# Fitting a minibinder to a thioredoxin-like protein

A site built mostly from loops poses a mixed chemical problem: a binder must cover nonpolar side chains while accommodating the charges and exposed backbone groups between them. The target here, a thioredoxin-like fold domain-containing protein from Siphonobacter, presents such a site, with a stretch of helix beside the loops.

Target sequence: MDGHTCLRHGKYFKSLVEMYVWVLHFFILWLGPSNAQPPAGKLRVLLFTDTECPICQKITPRVQKLADEYQGSVSFELIYPTAQLKESQVKAFQHEYKLSLPHRLDPKHQFVRRYKVTTTPEVVLLSATDQVLYQGSIDDQFYKLGSYRTAPQRHYLKEALEYSLQGKPVPLAYTKAVGCLIND

Starting minibinder, 67 residues: SGYDYSVMSAEEILRVLRELLQRARAGDRNVDEEDLQQIRYYFHKHHGGNEEARREFLRLWHQVILE

A model of the two together, with the target as the first chain:
Amino acid sequence: MDGHTCLRHGKYFKSLVEMYVWVLHFFILWLGPSNAQPPAGKLRVLLFTDTECPICQKITPRVQKLADEYQGSVSFELIYPTAQLKESQVKAFQHEYKLSLPHRLDPKHQFVRRYKVTTTPEVVLLSATDQVLYQGSIDDQFYKLGSYRTAPQRHYLKEALEYSLQGKPVPLAYTKAVGCLIND
Amino acid sequence: SGYDYSVMSAEEILRVLRELLQRARAGDRNVDEEDLQQIRYYFHKHHGGNEEARREFLRLWHQVILE
């Protein structure tokens, strides 16, 4: 007899077990979260940064190191919202700090307004469908302008990336970014 | 704070930054974040075209924020 009668709806407790097996098989085929799942249709990190902000000068290279670690599963882009900033200044900054990430000037604040970014440095983690999964600081080293720890103790962006790559909700989906306000 | 940075000269703002840096080096990092944001905003708005003052501002600013 064809054992594909998971449609044996007349079976009491066995139908529940068969439903669990079907859900599990369907789940396994759709999820290989540790090995087969594409990285969320490619997660995206936007770092809003500036060339003359001291916190940006510290933070942007750390984001480059994260980009190297997650190469292939997460795309990273640097966004420069400062209105008077020239491409040559960005290229010089990126050369000095050994930054190889693609970048974009946002002098009219199109991306700043789209994601309601207030600060440089500030990160936005996006799903493949442009849902904001995390927004805020990269880590907790700077907890207000002019105040900082010797070294970061909690790594907000890395935590958000790890949960998102596993298809899990980010536990701390928002932090207050610390840096220079975007007001040009 | 009691400062109105919008009407201060470049040298007056630089003096405030030097005082903040001196306090930070003495262990006093209790600085009003809003004051820091206004200092940066108004310096660049009113004095950013003074290249000598801008270089000194950026030097002091880096030290106040990171030291």

The binder's second helix lies against the target loops bearing Leu145 and Leu181, while its third helix covers the area around target Glu52 and Pro54. All structures and binding effects described here come from computation, not experiment. Each mutant makes one substitution in the parent, the best binder so far.

1. Glu67 to Asp scores about level with the parent. The backbone of this last binder residue loses its hydrogen bond to target Tyr148, leaving only a glancing contact. That bond appears to matter little, and Glu67 stays.

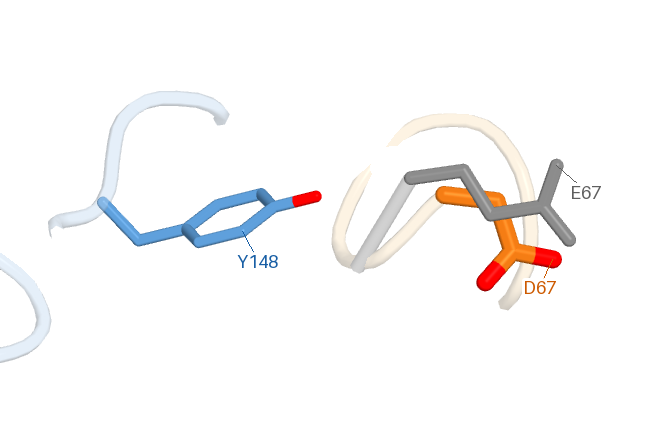
Glu67 to Asp near target Tyr148, with the old side chain gray, the new one orange and the target blue. Dashes in these pictures mark polar contacts in a single prediction; the discussion ignores those that don't recur across predictions.

2. Val64 to Met leaves the score essentially unchanged. Neither side chain at this third-helix position keeps in contact with the target, so the extra length seems to offer nothing. The parent stands.

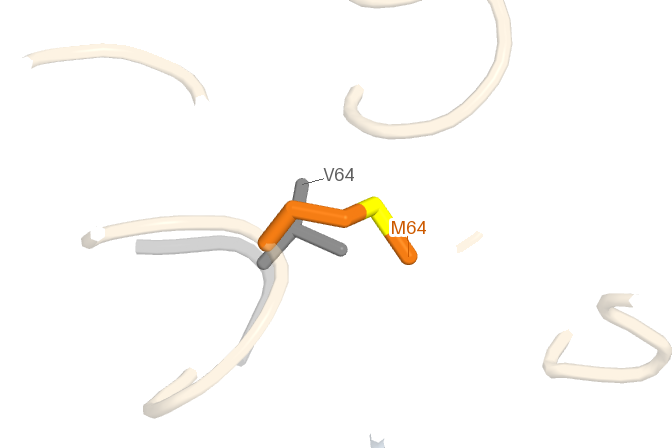
Val64 to Met, with no target residue near enough to draw.

3. Gly48 to Arg scores above the parent. Glycine in this binder loop has no lasting partner, whereas arginine just reaches target Gln84. Meanwhile, binder Glu67 loses its backbone bond to target Tyr148. A long polar side chain may help, though so faint a contact hardly explains the gain. This mutant becomes the parent.

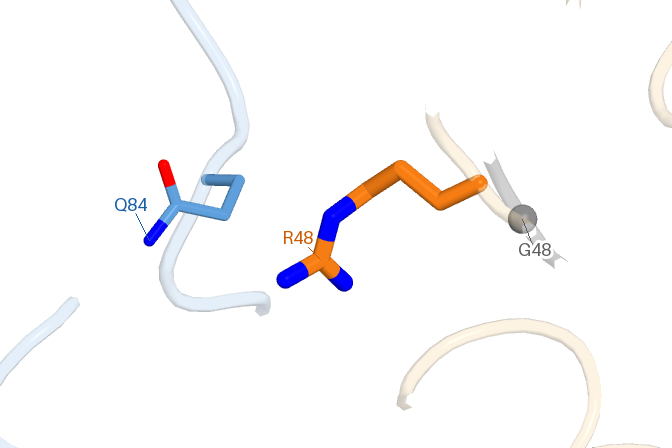
Gly48 to Arg beside target Gln84.

4. With Arg40 to Met, the mutant scores far below the parent. From the second helix, both residues rest against target Cys180, but only arginine hydrogen-bonds to the backbone of target Leu181. Methionine's side chain has no donor, which probably leaves that backbone group unsatisfied. The substitution is dropped.

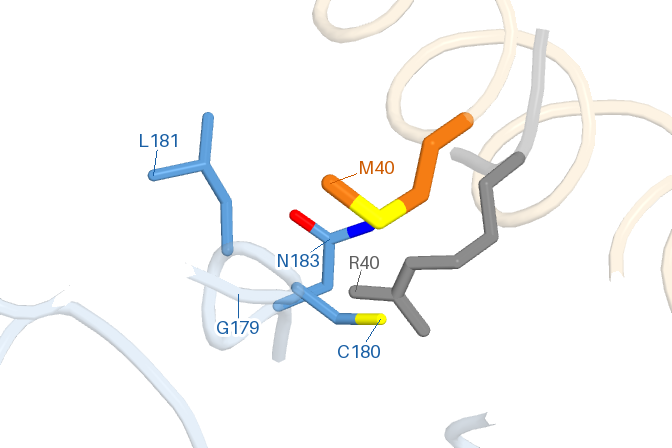
Arg40 to Met with target Gly179, Cys180, Leu181 and Asn183.

5. Glu33 to Asp, in the second helix, roughly ties with the parent. The shorter acid still touches target Leu145 but no longer bonds to its backbone. New hydrogen bonds may compensate, from the binder's Val31 backbone to target Lys144 and from binder Arg48 to target Gln84. The parent keeps Glu33.

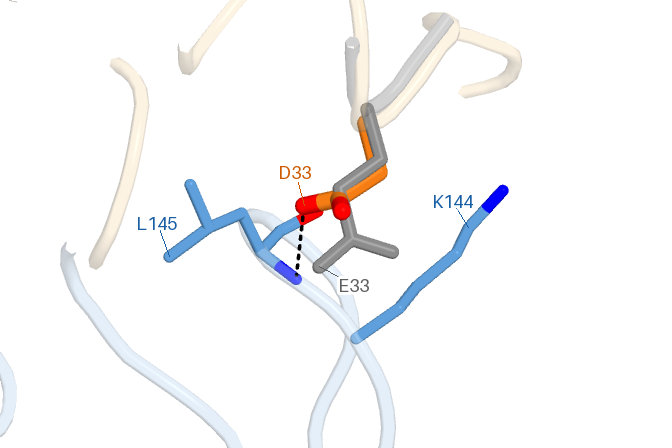
Glu33 to Asp beside target Lys144 and Leu145.

6. Changing Arg48 to Gln puts the score below the parent's. The light contact with target Gln84 disappears, suggesting that polarity alone is insufficient and that arginine's reach or charge counts. Arg48 is retained.

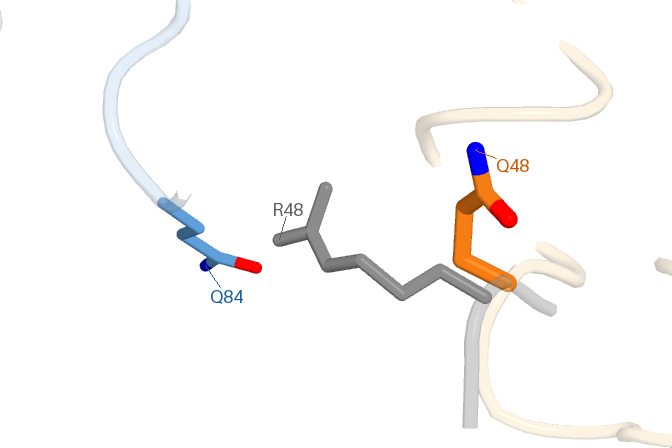
Arg48 to Gln near target Gln84.

7. Leu66 to Ile scores on a par with the parent. At the end of the third helix, either isomer meets target Pro54, Lys58 and Phe142, and the backbone bond to target Tyr148 persists. The shifted branch seems tolerated, but brings no reason to replace leucine.

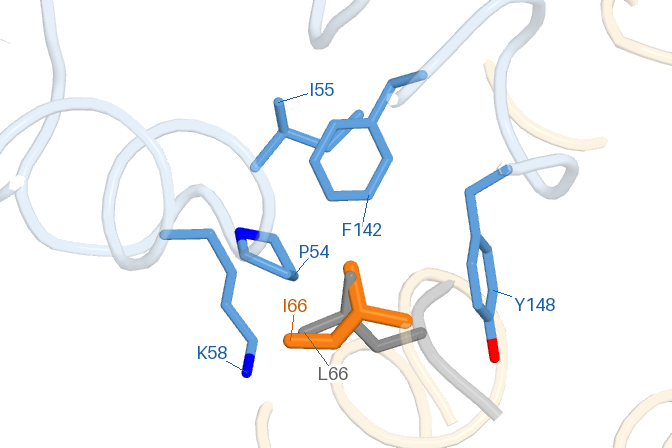
Leu66 to Ile among target Pro54, Ile55, Lys58, Phe142 and Tyr148.

8. The Leu58 to Phe mutant falls far below the parent and is discarded. Both side chains lean from the third helix onto target Glu52, and binder Glu67 even regains its bond to target Tyr148. The contacts do not explain the loss, although the rigid ring may fit poorly.

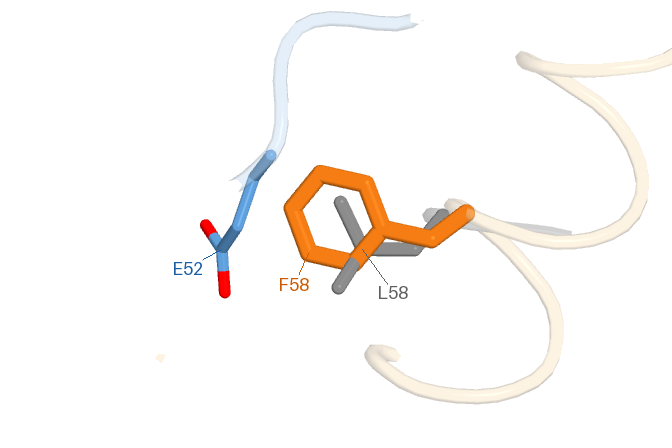
Leu58 to Phe against target Glu52.

9. Gln37 to Leu scores below the parent. Leucine preserves this second-helix position's packing with target Leu145 and Leu181, but cannot reproduce the amide's hydrogen bonds to the backbone of target Gly179 and Leu181. Binder Arg40 also loses its bond to that loop. These losses apparently outweigh new contacts from binder His44 to target Asn183 and binder Arg48 to target Gln84, so Gln37 stays.

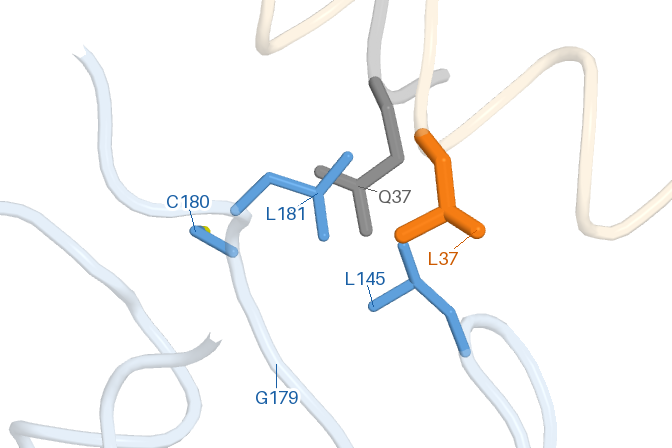
Gln37 to Leu with target Leu145, Gly179, Cys180 and Leu181.

10. Ile65 to Met, in the third helix, comes in below the parent. Isoleucine spans target Pro54, Ile55 and Leu145. Methionine misses Ile55, and binder Trp61 parts from target Leu145. The compact, branched isoleucine probably fills this nonpolar patch better, and it is kept.

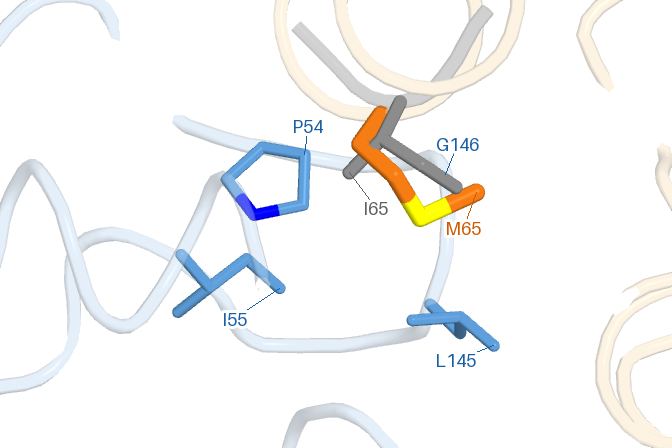
Ile65 to Met among target Pro54, Ile55, Leu145 and Gly146.

11. Gln37 to Asn yields a score below the parent's and is set aside. The amide, on a stalk one carbon shorter, still touches target Leu181 but loses target Leu145 and the bonds to the target backbone. In this parent, the position seems to need reach as well as polarity.

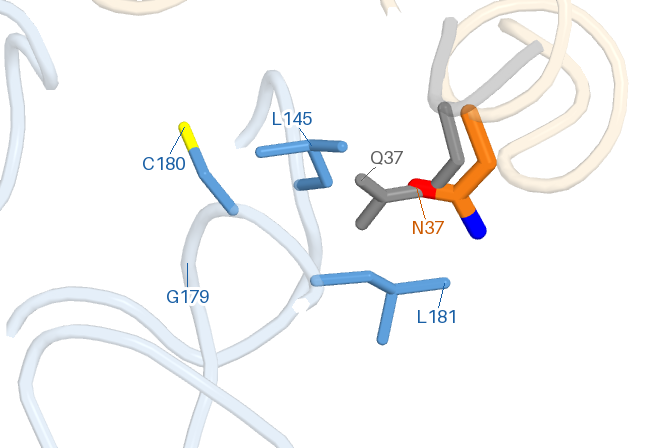
Gln37 to Asn with target Leu145, Gly179, Cys180 and Leu181.

12. Trp61 to Phe lifts the score above the parent's. The smaller ring on the third helix stays against target Pro54 and gives up target Leu145. Elsewhere, binder Arg40 gains a salt bridge to target Asp50, and binder His62 a hydrogen bond to target Gln57. Less bulk may let these polar groups settle into place. Phe61 is carried forward.

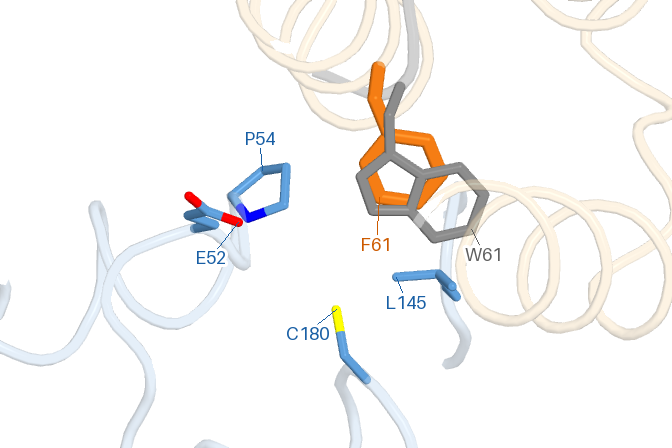
Trp61 to Phe with target Glu52, Pro54, Leu145 and Cys180.

13. His62 to Leu, in the third helix, scores far below the parent. Leucine keeps contact with target Pro54 but cannot bond to target Gln57. Binder His44, Leu58 and Phe61 gain packing, yet binder Glu33 loses its bond to target Leu145, binder Arg40 its salt bridge, and binder Ile65 its contact with target Pro54. The cost may lie in this wider rearrangement. His62 stays.

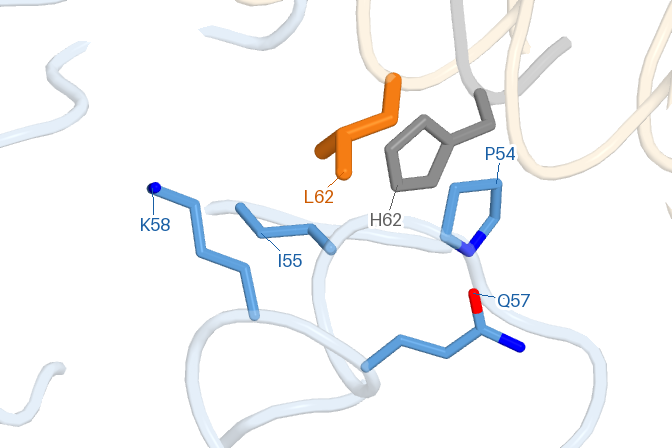
His62 to Leu beside target Pro54, Ile55, Gln57 and Lys58.

14. For Leu36 to Met, the score drops below the parent's. Leucine on the second helix sits against target Leu145, which methionine only grazes. Binder Glu33 also loses its contact with target Lys144 and its bond to the Leu145 backbone. Leucine likely helps seat the helix on this loop, and is retained.

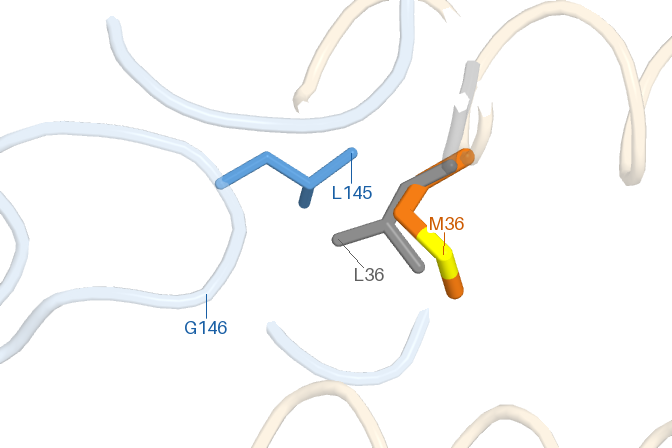
Leu36 to Met near target Leu145 and Gly146.

15. Arg54 to Ser scores below the parent. Arginine on the third helix forms a salt bridge with target Glu52, whereas the short, neutral serine finds no steady partner. Binder Arg40 and Arg48 also let go of target Asp50 and Gln84, respectively. Lost charge pairing is a plausible cause, and Arg54 stays.

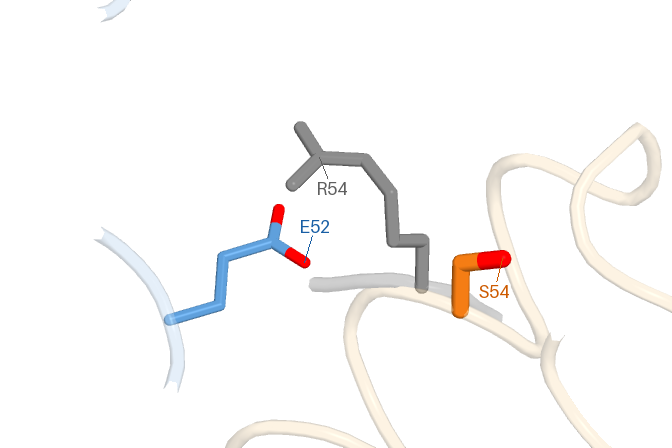
Arg54 to Ser near target Glu52.

16. The Glu33 to Trp mutant lands far below the parent and is dropped. The indole touches target Ile55, Leu145 and Gly179, but forfeits glutamate's contact with target Lys144 and bond to the Leu145 backbone. Binder Gln37, Arg40 and His62 lose interactions with target Leu145, Asp50 and Gln57, respectively. The large ring seems to gain its contacts by unsettling the rest of the interface.

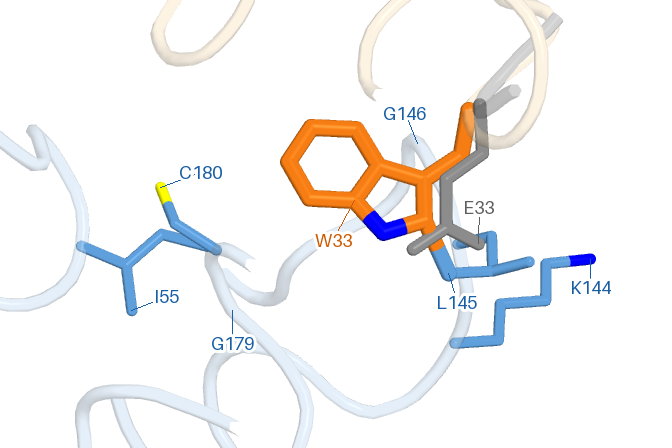
Glu33 to Trp among target Ile55, Lys144, Leu145, Gly146, Gly179 and Cys180.

17. Arg40 to Trp scores above the parent and is adopted. The salt bridge to target Asp50 goes, but tryptophan covers target Glu52 and Cys53 as well as Cys180, and still bonds to the Leu181 backbone. Unlike methionine, it has an NH donor, which may explain their opposite outcomes. Binder Glu33 gains a salt bridge to target Lys176, and binder Tyr41 meets target Leu181 and Ile182. Together, these gains apparently outweigh binder Gln37 losing target Leu145 and its bonds to the target backbone.

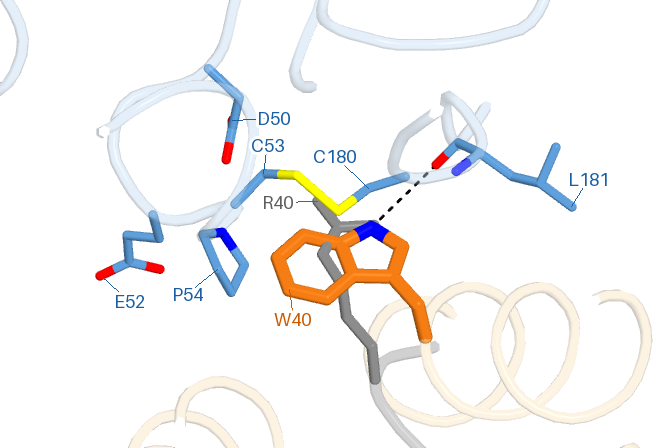
Arg40 to Trp with target Asp50, Glu52, Cys53, Pro54, Cys180 and Leu181.

The best design combines Gly48 to Arg, Trp61 to Phe and Arg40 to Trp. It scores far above the starting design, and its interface is predicted with confidence.

Final sequence: SGYDYSVMSAEEILRVLRELLQRARAGDRNVDEEDLQQIWYYFHKHHRGNEEARREFLRLFHQVILE

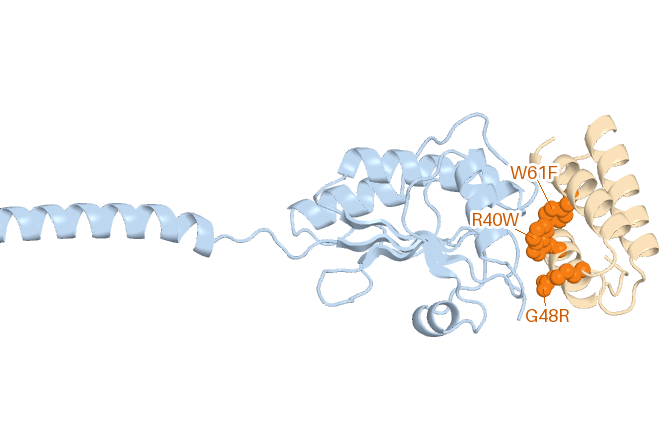
The final complex, with the target pale blue, the binder pale orange and the side chains that differ from the start as orange spheres.

On the binder's second helix, the predictions favor a side chain at position 40 that can donate a hydrogen bond to the target's Leu181 backbone, with tryptophan the best of those tried. Binder Leu36 and an acid at 33 suit the target's Leu145 loop. Glutamine is preferred at 37, though it is tested only alongside Arg40, and its hydrogen bonds are absent from the final model.

On the third helix, the predictions favor Phe61, His62, Ile65 and either leucine or isoleucine at 66, all gathered around target Pro54. Arginine is preferred at binder loop position 48, where it ultimately bonds to target Ala83 and Gln84, and at 54, although that salt bridge is not among the final contacts.

The binder substitutions to avoid are those that give up hydrogen bonding at 37, 40 or 62, put tryptophan at 33 or phenylalanine at 58, or trade the branched side chains at 36 and 65 for methionine. Added nonpolar bulk alone does not improve predicted binding here: the one ring that pays off as a new addition also preserves a bond to the target's backbone.